Designing a minibinder for a RICIN domain-containing protein

The target is a RICIN domain-containing protein from Streptomycetaceae, or possibly one domain of it: MAVRARIVAGALGAALLFSLGAPSAGAYQQTIPTTVTWGVAFDPKCLEIADWRTDNGAPARQWDCTGGASQQWNVQGVRTSGGTGSLVNAFSGKCLEIADWRTDNGAPARQWDCTGGANQSWIRTWVPAVGWQLVNAHSGKCLEIADWRTDNGAPARQWDCTGGDNQHWFPFAPGTVR

The starting binder is: DLDVDRVLYRAALAYRNGQADLYFQLLNDLLDYLKKQGKVDDDFIKEVMELAKKYSPEEIAKIIREAAKQ

The two are predicted to dock like this:
């Protein structure tokens, strides 16, 4: 049984793998929903724009998941792993960005009028079992919760991608309460 | 250093939120991680993924936790 299964897999693998060529991530079918609540991976909190603000420059931060629209995000562009596009706050209609086109560690995340700029463009990559990485297309850095803080109001910012869970996000249903 | 209990917690939350695709994705990813550690094989993964269509997240979590202890 095992020898025949191995021989068949080898023969079919050679012919079929020749036609398929390369392995791909397509087997996962990992698609972000069009509207999500971004859950922080390392603590039970959600990405929000502070204080229900609708103005340019309002900071992004973590807060208890309330189900409110300031914690809901419309995901634009390509929603499969490796895809790029903007993240639009459902309450304000503004885009998540890294402030002032900064590329340094610690540059704050905030909302701003959607400009189409690369600092408002996020590459979204699924890390199997771990969560989504959100990489700023301008800086190449990861969206994170600062300093592994677990309190309400801890700021969102960019930082070198470390693989830490403060840089991983889960696309929960809109209106999620945690 | 994947935390099995943390992944299972998030999978159960996805299930409770009605996000079946995310639930099955997290289970498959976790089982694949355990396979890479030599704790399960492809036949076990196939069986658990089929059981996950029929049994509760709590029952599936029990099965996976036991496998992770191997």
């Amino acid at each position: 049984m095992a020898v025949r299964a191995r021989i068949v897999a080898g023969a079919l693998g050679a012919a079929l793998l020749f036609s398929l060529g390369a392995p791909s991530a397509g087997a996962y079918q990992q698609t972000i929903p069009t509207t999500v609540t971004w859950g922080v991976a390392f603590d039970p909190k959600c990405l929000e724009i502070a204080d229900w603000r609708t103005d340019n420059g309002a900071p992004a931060r973590q807060w208890d998941c309330t189900g409110g629209a300031s914690q809901q995000w419309n995901v634009q562009g390509v929603r499969t792993s490796g895809g790029t596009g903007s993240l639009v706050n459902a309450f304000s209609g503004k885009c998540l960005e890294i402030a002032d086109w900064r590329t340094d560690n610690g540059a704050p995340a905030r909302q701003w009028d959607c400009t189409g700029g690369a600092n408002q463009s996020w590459i979204r990559t699924w890390v199997p079992a771990v969560g989504w990485q959100l990489v700023n297309a301008h800086s190449g850095k990861c969206l994170e919760i600062a300093d592994w803080r677990t309190d309400n109001g801890a700021p969102a910012r960019q930082w070198d991608c470390t693989g830490g869970d403060n840089q991983h996000w889960f696309p929960f249903a809109p209106g999620t309460v945690r | 250093d994947l935390d099995v209990d943390r992944v299972l917690y998030r999978a159960a939350l996805a299930y409770r939120n009605g996000q079946a695709d995310l639930y099955f994705q997290l289970l498959n990813d976790l089982l694949d991680y355990l396979k890479k550690q030599g704790k399960v094989d492809d036949d076990f993964i196939k069986e658990v993924m089929e059981l996950a269509k029929k049994y509760s997240p709590e029952e599936i979590a029990k099965i996976i936790r036991e496998a992770a202890k191997q």

All structures and binding outcomes here are computed predictions, not measurements.

1. The first design changes binder leucine 2 to isoleucine, glutamine 19 to methionine and leucine 22 to glutamine. Leu2 rests on target Ala129, Gln19 hydrogen-bonds to the target backbone at Pro171 and Ala173, and Leu22 grazes target Trp126 and Pro171. Is affinity predicted to rise or fall? It falls, and the start remains the running best. The binder cannot be placed reliably, though losing Gln19's bonds or putting a polar group beside the target's rings could contribute.

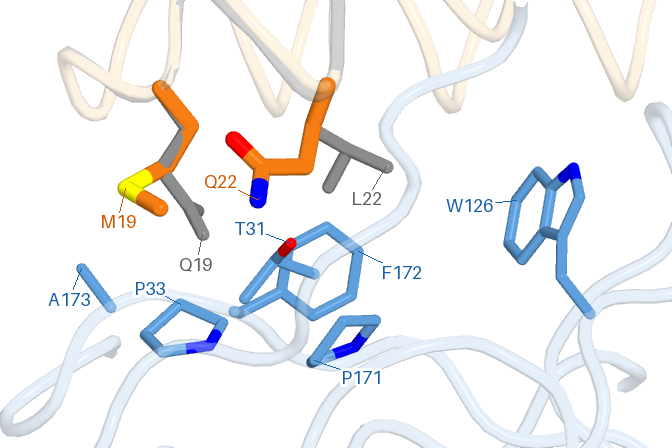
Glutamine 19 to methionine and leucine 22 to glutamine, overlaid on the earlier pose near target Trp126, Pro171 and Phe172, with old side chains gray, new ones orange and target residues blue. Dashes in these pictures mark polar contacts in a single prediction; the discussion ignores those that don't recur across predictions.

2. Now only leucine 2 to glycine is tried, in the binder's opening loop against target Ala129. Does this improve predicted binding, or is it a liability? It is a large liability, leaving no dependable binding position. Glycine has no side chain and loosens the backbone, so it probably removes a useful nonpolar anchor.

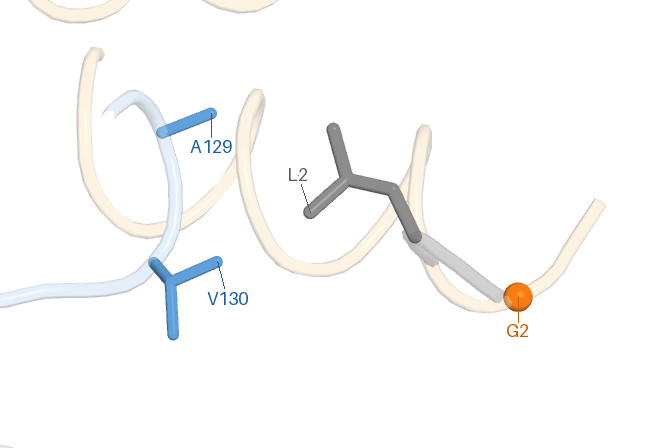
Leucine 2 to glycine, overlaid on the earlier pose by target Ala129 and Val130.

3. Next come leucine 13 to isoleucine, glutamine 25 to histidine and aspartate 32 to glutamate. Binder Leu13 lies against target Phe172 and Arg178, Gln25 meets target Gln30 and Trp126, and Asp32 has no lasting contact. Does predicted binding survive intact? No, it weakens. The docking becomes uncertain, and no single edit can be blamed.

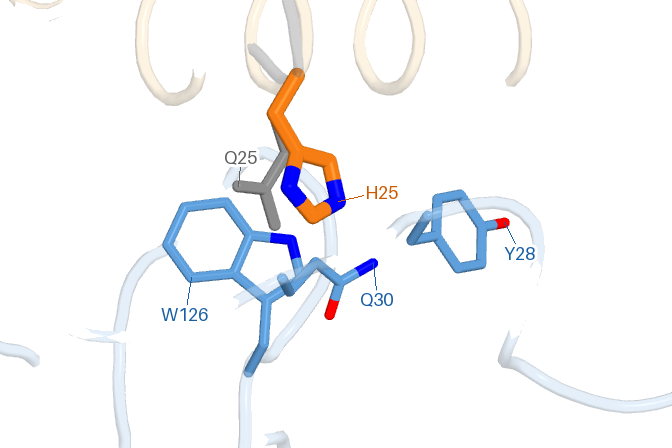
Glutamine 25 to histidine, overlaid on the earlier pose near target Tyr28, Gln30 and Trp126.

4. Consider arginine 6 to histidine, leucine 26 to isoleucine and aspartate 29 to tryptophan. Binder Arg6 brushes target Ala41, Leu26 nestles against target Trp126, Ala129 and Phe170, and Asp29 hydrogen-bonds to target Trp126 and the Ala129 backbone. If we make these edits, do we lose predicted affinity? Yes, it falls sharply, and no clear arrangement emerges. Replacing a small hydrogen-bond acceptor with bulky tryptophan is one plausible cause.

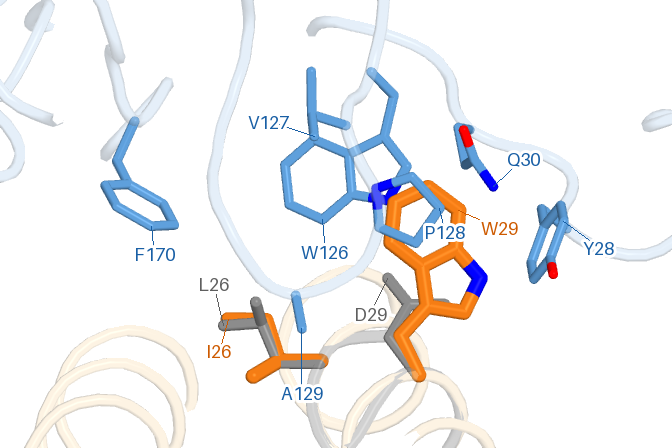
Aspartate 29 to tryptophan and leucine 26 to isoleucine, overlaid on the earlier pose near target Trp126, Ala129 and Phe170.

5. This design makes leucine 2 to alanine, valine 7 to isoleucine and leucine 13 to aspartate. Binder Leu2 and, faintly, Val7 touch target Ala129, while Leu13 covers target Phe172 and Arg178. True or false: is it predicted to bind less tightly than the running best? True, much less tightly, with its placement unresolved. Shrinking Leu2 and setting a charge against an aromatic ring may both be costly.

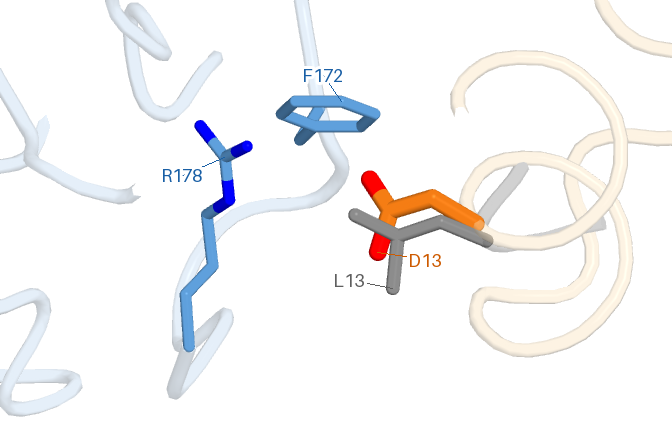
Leucine 13 to aspartate, overlaid on the earlier pose by target Phe172 and Arg178.

6. Take arginine 10 to leucine, alanine 14 to serine and glutamine 19 to alanine. Binder Arg10 hydrogen-bonds to the target's Ala41 backbone and leans on its Phe170, Ala14 skims target Phe172, and Gln19 bonds to the backbone flanking that ring. Does the design gain or lose predicted affinity? It gains a great deal and becomes the running best, carrying all three edits forward. Leu10 sits on Phe170 and Ala19 on Phe172, which Ser14 still skims. Binder Arg6 gains hydrogen bonds to the target backbone at Ala129 and Val130, and Leu13 reaches target Pro44, although Asn17 loses its bond to target Thr176. Nonpolar side chains may suit this aromatic patch better, but the credit is shared.

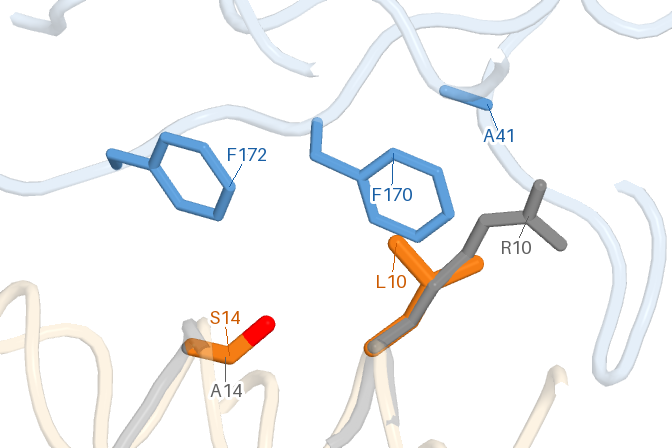
Arginine 10 to leucine and alanine 14 to serine near target Ala41, Phe170 and Phe172, with the old binder overlaid on the new pose.

7. Next are leucine 10 to phenylalanine, isoleucine 45 to asparagine and glutamate 47 to alanine. Binder Leu10 contacts target Phe170, Ile45 has no steady target partner, and Glu47 grazes target Arg4 and Leu16. Do these edits help predicted binding, or are they a liability? They are a serious liability, and the complex becomes ill-defined. A ring may crowd position 10, or asparagine may unsettle the binder's third helix.

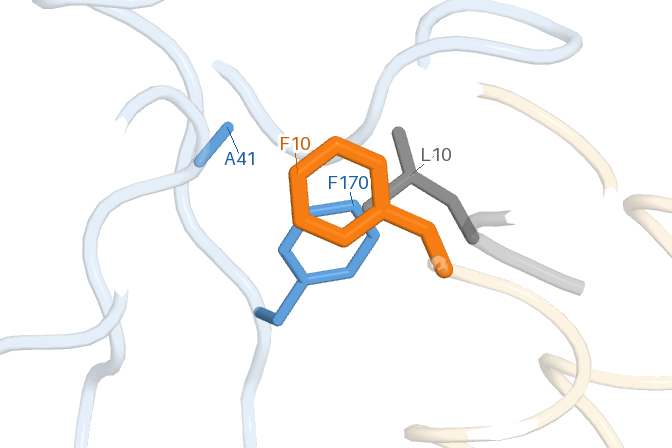
Leucine 10 to phenylalanine beside target Ala41 and Phe170.

8. The lone edit here is arginine 6 to lysine. Binder Arg6 bonds to the target backbone at Ala129 and Val130 and forms a salt bridge with target Asp165. Does predicted binding survive intact? No, it weakens greatly. Lysine keeps the salt bridge but loses the backbone bonds, and binder Leu13, Leu22 and Leu26 each give up some packing. Charge alone seems insufficient: arginine's broad tip can serve several partners at once.

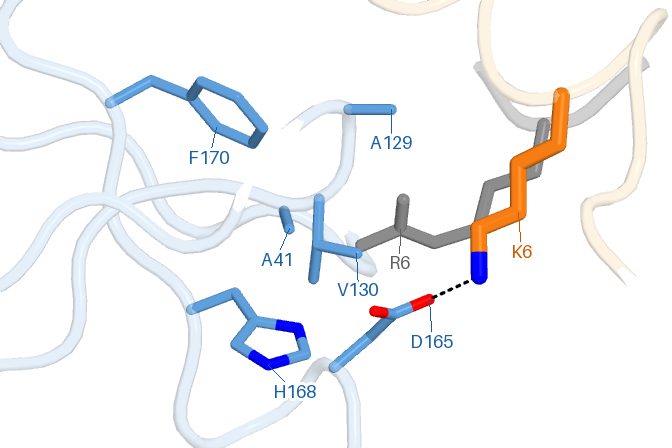
Arginine 6 to lysine near target Ala129, Val130 and Asp165.

9. Now try leucine 22 to alanine, in the binder's second helix, where leucine presses on target Trp126, Phe170, Pro171 and Phe172. Do we lose predicted affinity? No, we gain substantially, and this becomes the running best. Ala22 touches the area only lightly, while binder Leu10 gains contact with target Ala41 and Met49 leaves target Tyr28. The smaller side chain probably relieves crowding and lets the helices settle.

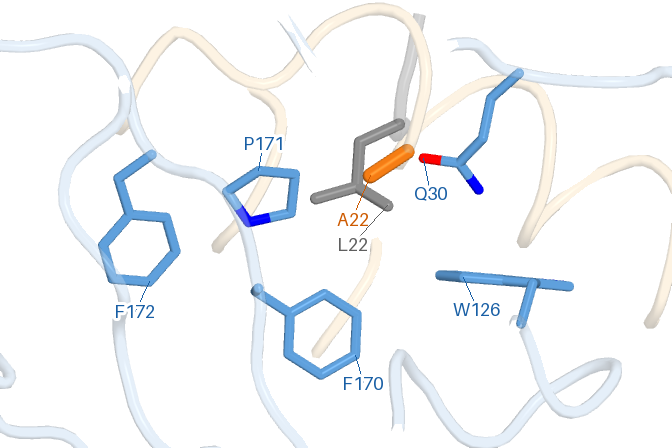
Leucine 22 to alanine among target Trp126, Phe170, Pro171 and Phe172.

10. Asparagine 17 to glutamine lengthens a binder residue that touches target Phe172, Thr176 and Arg178 and shares a backbone hydrogen bond with target Ala173. Is it true that predicted binding is less tight than for the running best? True, it is weaker. Gln17 keeps all those partners. Elsewhere, binder Gln25 loses its bond to the target's Gln30 backbone and Leu51 meets target Leu16, but the contacts do not clearly explain the decline.

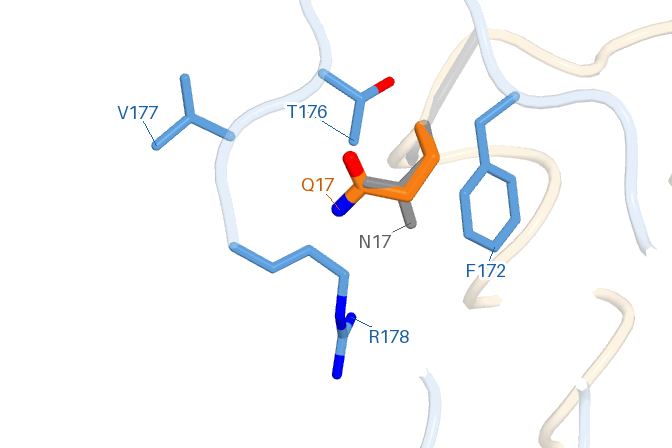
Asparagine 17 to glutamine near target Phe172, Thr176 and Arg178.

11. This design combines alanine 22 to asparagine, aspartate 29 to serine and isoleucine 63 to methionine. Binder Ala22 sits lightly by target Trp126 and Phe170, Asp29 bonds to target Trp126 and Ala129, and Ile63 lies on target Ala11 and Leu12. Is affinity expected to rise or fall? It falls steeply, with no trustworthy docking. Asparagine may be too large and polar for its slot, and serine too short to replace aspartate.

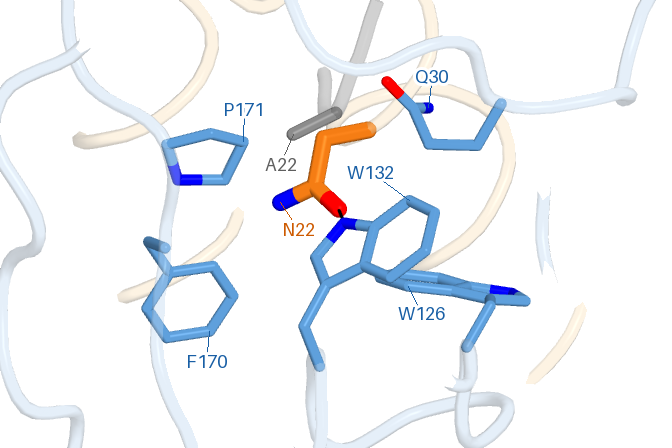
Alanine 22 to asparagine near target Trp126, Phe170 and Pro171.

12. Consider leucine 13 to glutamate, serine 14 to methionine and glutamine 25 to serine. Binder Leu13 covers target Pro44 and Phe172, Ser14 grazes target Phe170 and Phe172, and Gln25 bonds to the target backbone at Tyr28 and Gln30. Is this a predicted improvement or a liability? It is a liability. Glu13 pairs with target Arg178, Met14 lies on both phenylalanines, and Ser25 bonds to Gln30 but misses Tyr28. The new contacts apparently fail to repay the lost ones.

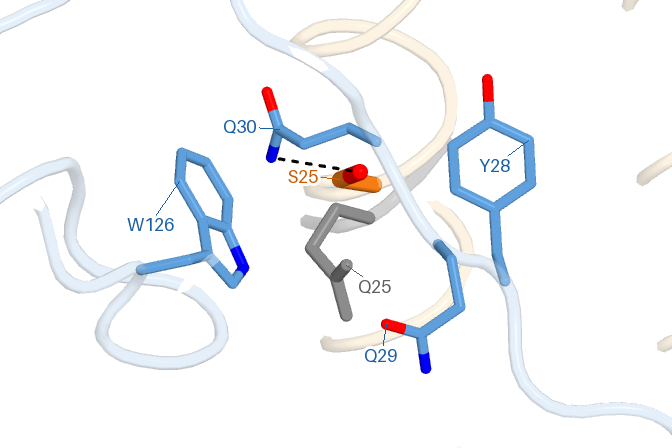
Glutamine 25 to serine near target Tyr28, Gln30 and Trp126.

13. Next come alanine 19 to methionine, tyrosine 55 to leucine and glutamine 70 to lysine. These binder loop residues touch target Phe172, Leu16 and Ile7, respectively. Does modelled binding survive intact? No, it weakens severely. Met19 extends to target Pro33 and Pro171, but the binder shifts, and Leu55 and Lys70 hold no steady contact. Bulk at position 19 may displace the binder, or the two lost contacts may matter more.

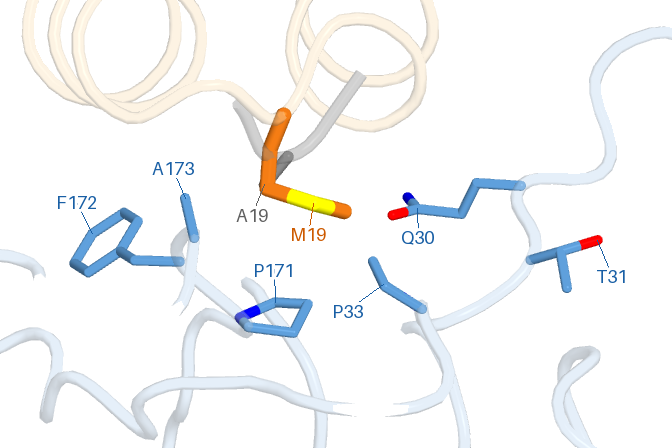
Alanine 19 to methionine near target Pro33, Pro171 and Phe172.

14. Three conservative edits follow: leucine 13 to valine, aspartate 29 to glutamate and glutamate 47 to aspartate. Binder Leu13 touches target Pro44 and Phe172, Asp29 bonds to target Trp126 and Ala129, and Glu47 brushes the target loop from Leu16 to Ser19. Do we lose predicted affinity? Yes, a great deal. Val13 retains only Phe172, Glu29 keeps its hydrogen bonds but packs differently, and Asp47 loses touch. These modest changes hardly explain so large a drop.

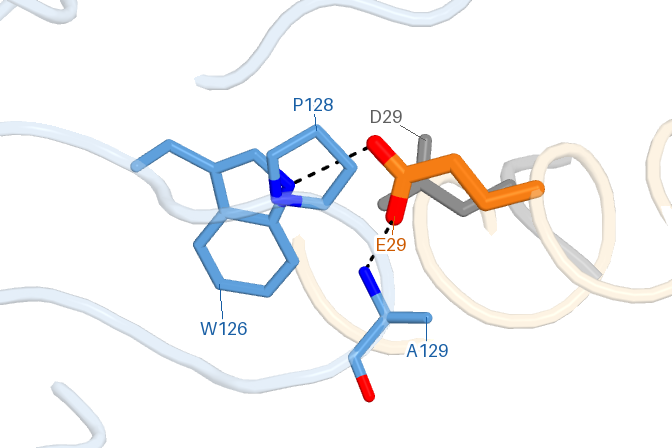
Aspartate 29 to glutamate beside target Trp126, Pro128 and Ala129.

15. Take leucine 10 to tyrosine, asparagine 17 to valine and glycine 18 to isoleucine. Binder Leu10 rests on target Ala41 and Phe170, Asn17 meets target Phe172, Thr176 and Arg178, and Gly18 grazes target Ala173. True or false: is predicted binding weaker than for the running best? True, far weaker, and the binder finds no convincing position. Tyrosine may overfill position 10, and branched residues may strain the turn after the first helix.

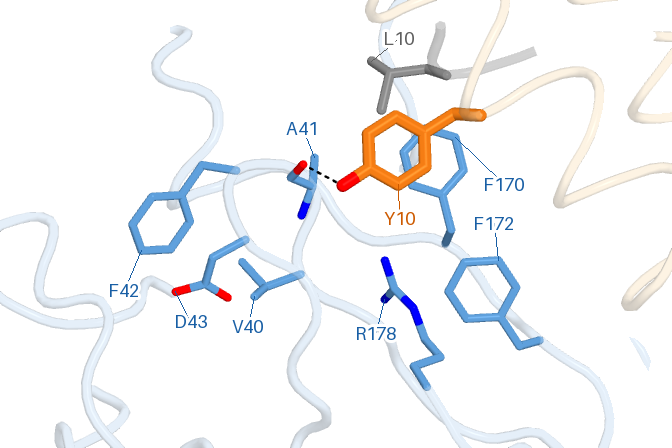
Leucine 10 to tyrosine near target Ala41, Phe170 and Phe172.

16. Now leucine 13 to isoleucine is made alone, where the binder meets target Pro44 and Phe172. Does it gain or lose predicted affinity? Neither; affinity is about unchanged, and the running best keeps leucine. Ile13 lets go of Pro44 but stays on Phe172, suggesting that covering the ring with a side chain this size matters more.

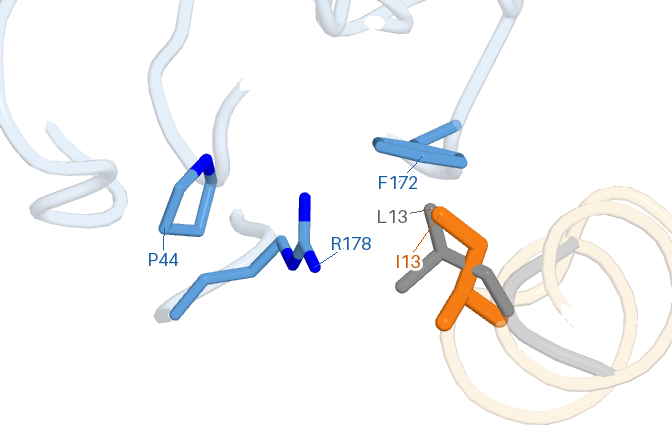
Leucine 13 to isoleucine near target Pro44, Phe172 and Arg178.

17. This design makes leucine 2 to alanine, glutamine 25 to isoleucine and isoleucine 63 to phenylalanine. Binder Leu2 contacts target Ala129, Gln25 bonds to the target backbone at Tyr28 and Gln30, and Ile63 rests on target Ala11 and Leu12. Does predicted binding benefit or suffer? It suffers heavily, and the docking is unclear. Isoleucine cannot make glutamine's side-chain hydrogen bonds, though either other edit could contribute.

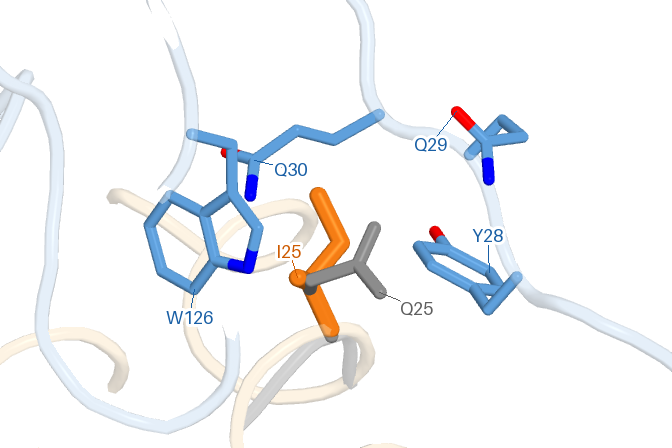
Glutamine 25 to isoleucine, overlaid on the earlier pose near target Tyr28, Gln30 and Trp126.

18. Consider arginine 6 to leucine, glutamine 25 to aspartate and lysine 46 to glutamate. Binder Arg6 engages target Ala129, Val130 and Asp165, Gln25 bonds to target Tyr28 and Gln30, and Lys46 lies along target Ser24 and Ala25. Does predicted binding survive intact? No, it weakens drastically, leaving no reliable arrangement. Neither leucine nor aspartate has a side chain that normally donates hydrogen bonds, which probably matters at positions 6 and 25.

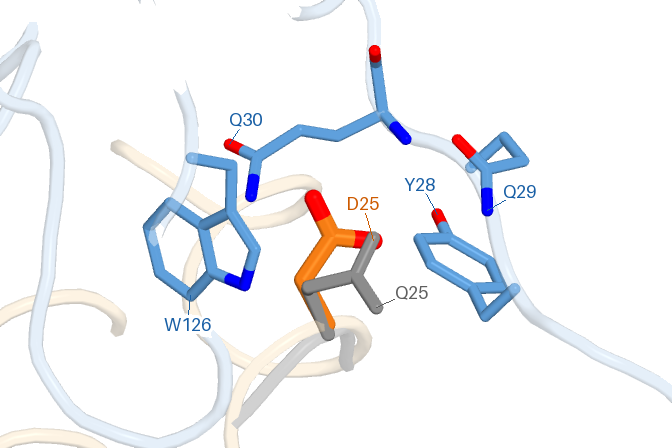
Glutamine 25 to aspartate, overlaid on the earlier pose near target Tyr28, Gln30 and Trp126.

The overall best is design 9, which carries arginine 10 to leucine, alanine 14 to serine, glutamine 19 to alanine and leucine 22 to alanine. It has a confidently modelled interface and is predicted to bind far better than the start. Its sequence is: DLDVDRVLYLAALSYRNGAADAYFQLLNDLLDYLKKQGKVDDDFIKEVMELAKKYSPEEIAKIIREAAKQ

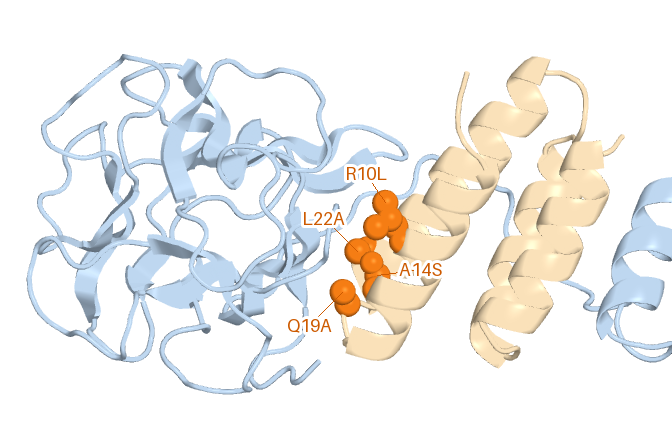
The whole final complex, with the target pale blue, the binder pale orange and side chains that differ from the start as orange spheres.

The predictions favor nonpolar, carefully sized side chains over the target's Trp126, Phe170 and Phe172: leucine at binder positions 10 and 26, leucine or isoleucine at 13, and alanine at 19 and 22. Nearby, they favor Leu2 against target Ala129, Arg6 for the target's backbone and Asp165, and Asn17 by target Phe172. Binder Gln25 and Asp29 supply further hydrogen bonds, while Tyr55 and Ile63 cover target Leu16, Ala11 and Leu12.

The clearest things to avoid, each tested alone, are glycine at 2, lysine at 6, glutamine at 17 and leucine at 22. Combined edits also warn, less firmly, against rings at 10, acids at 13, bulk at 19, polar groups at 22 and replacing Gln25 or Asp29.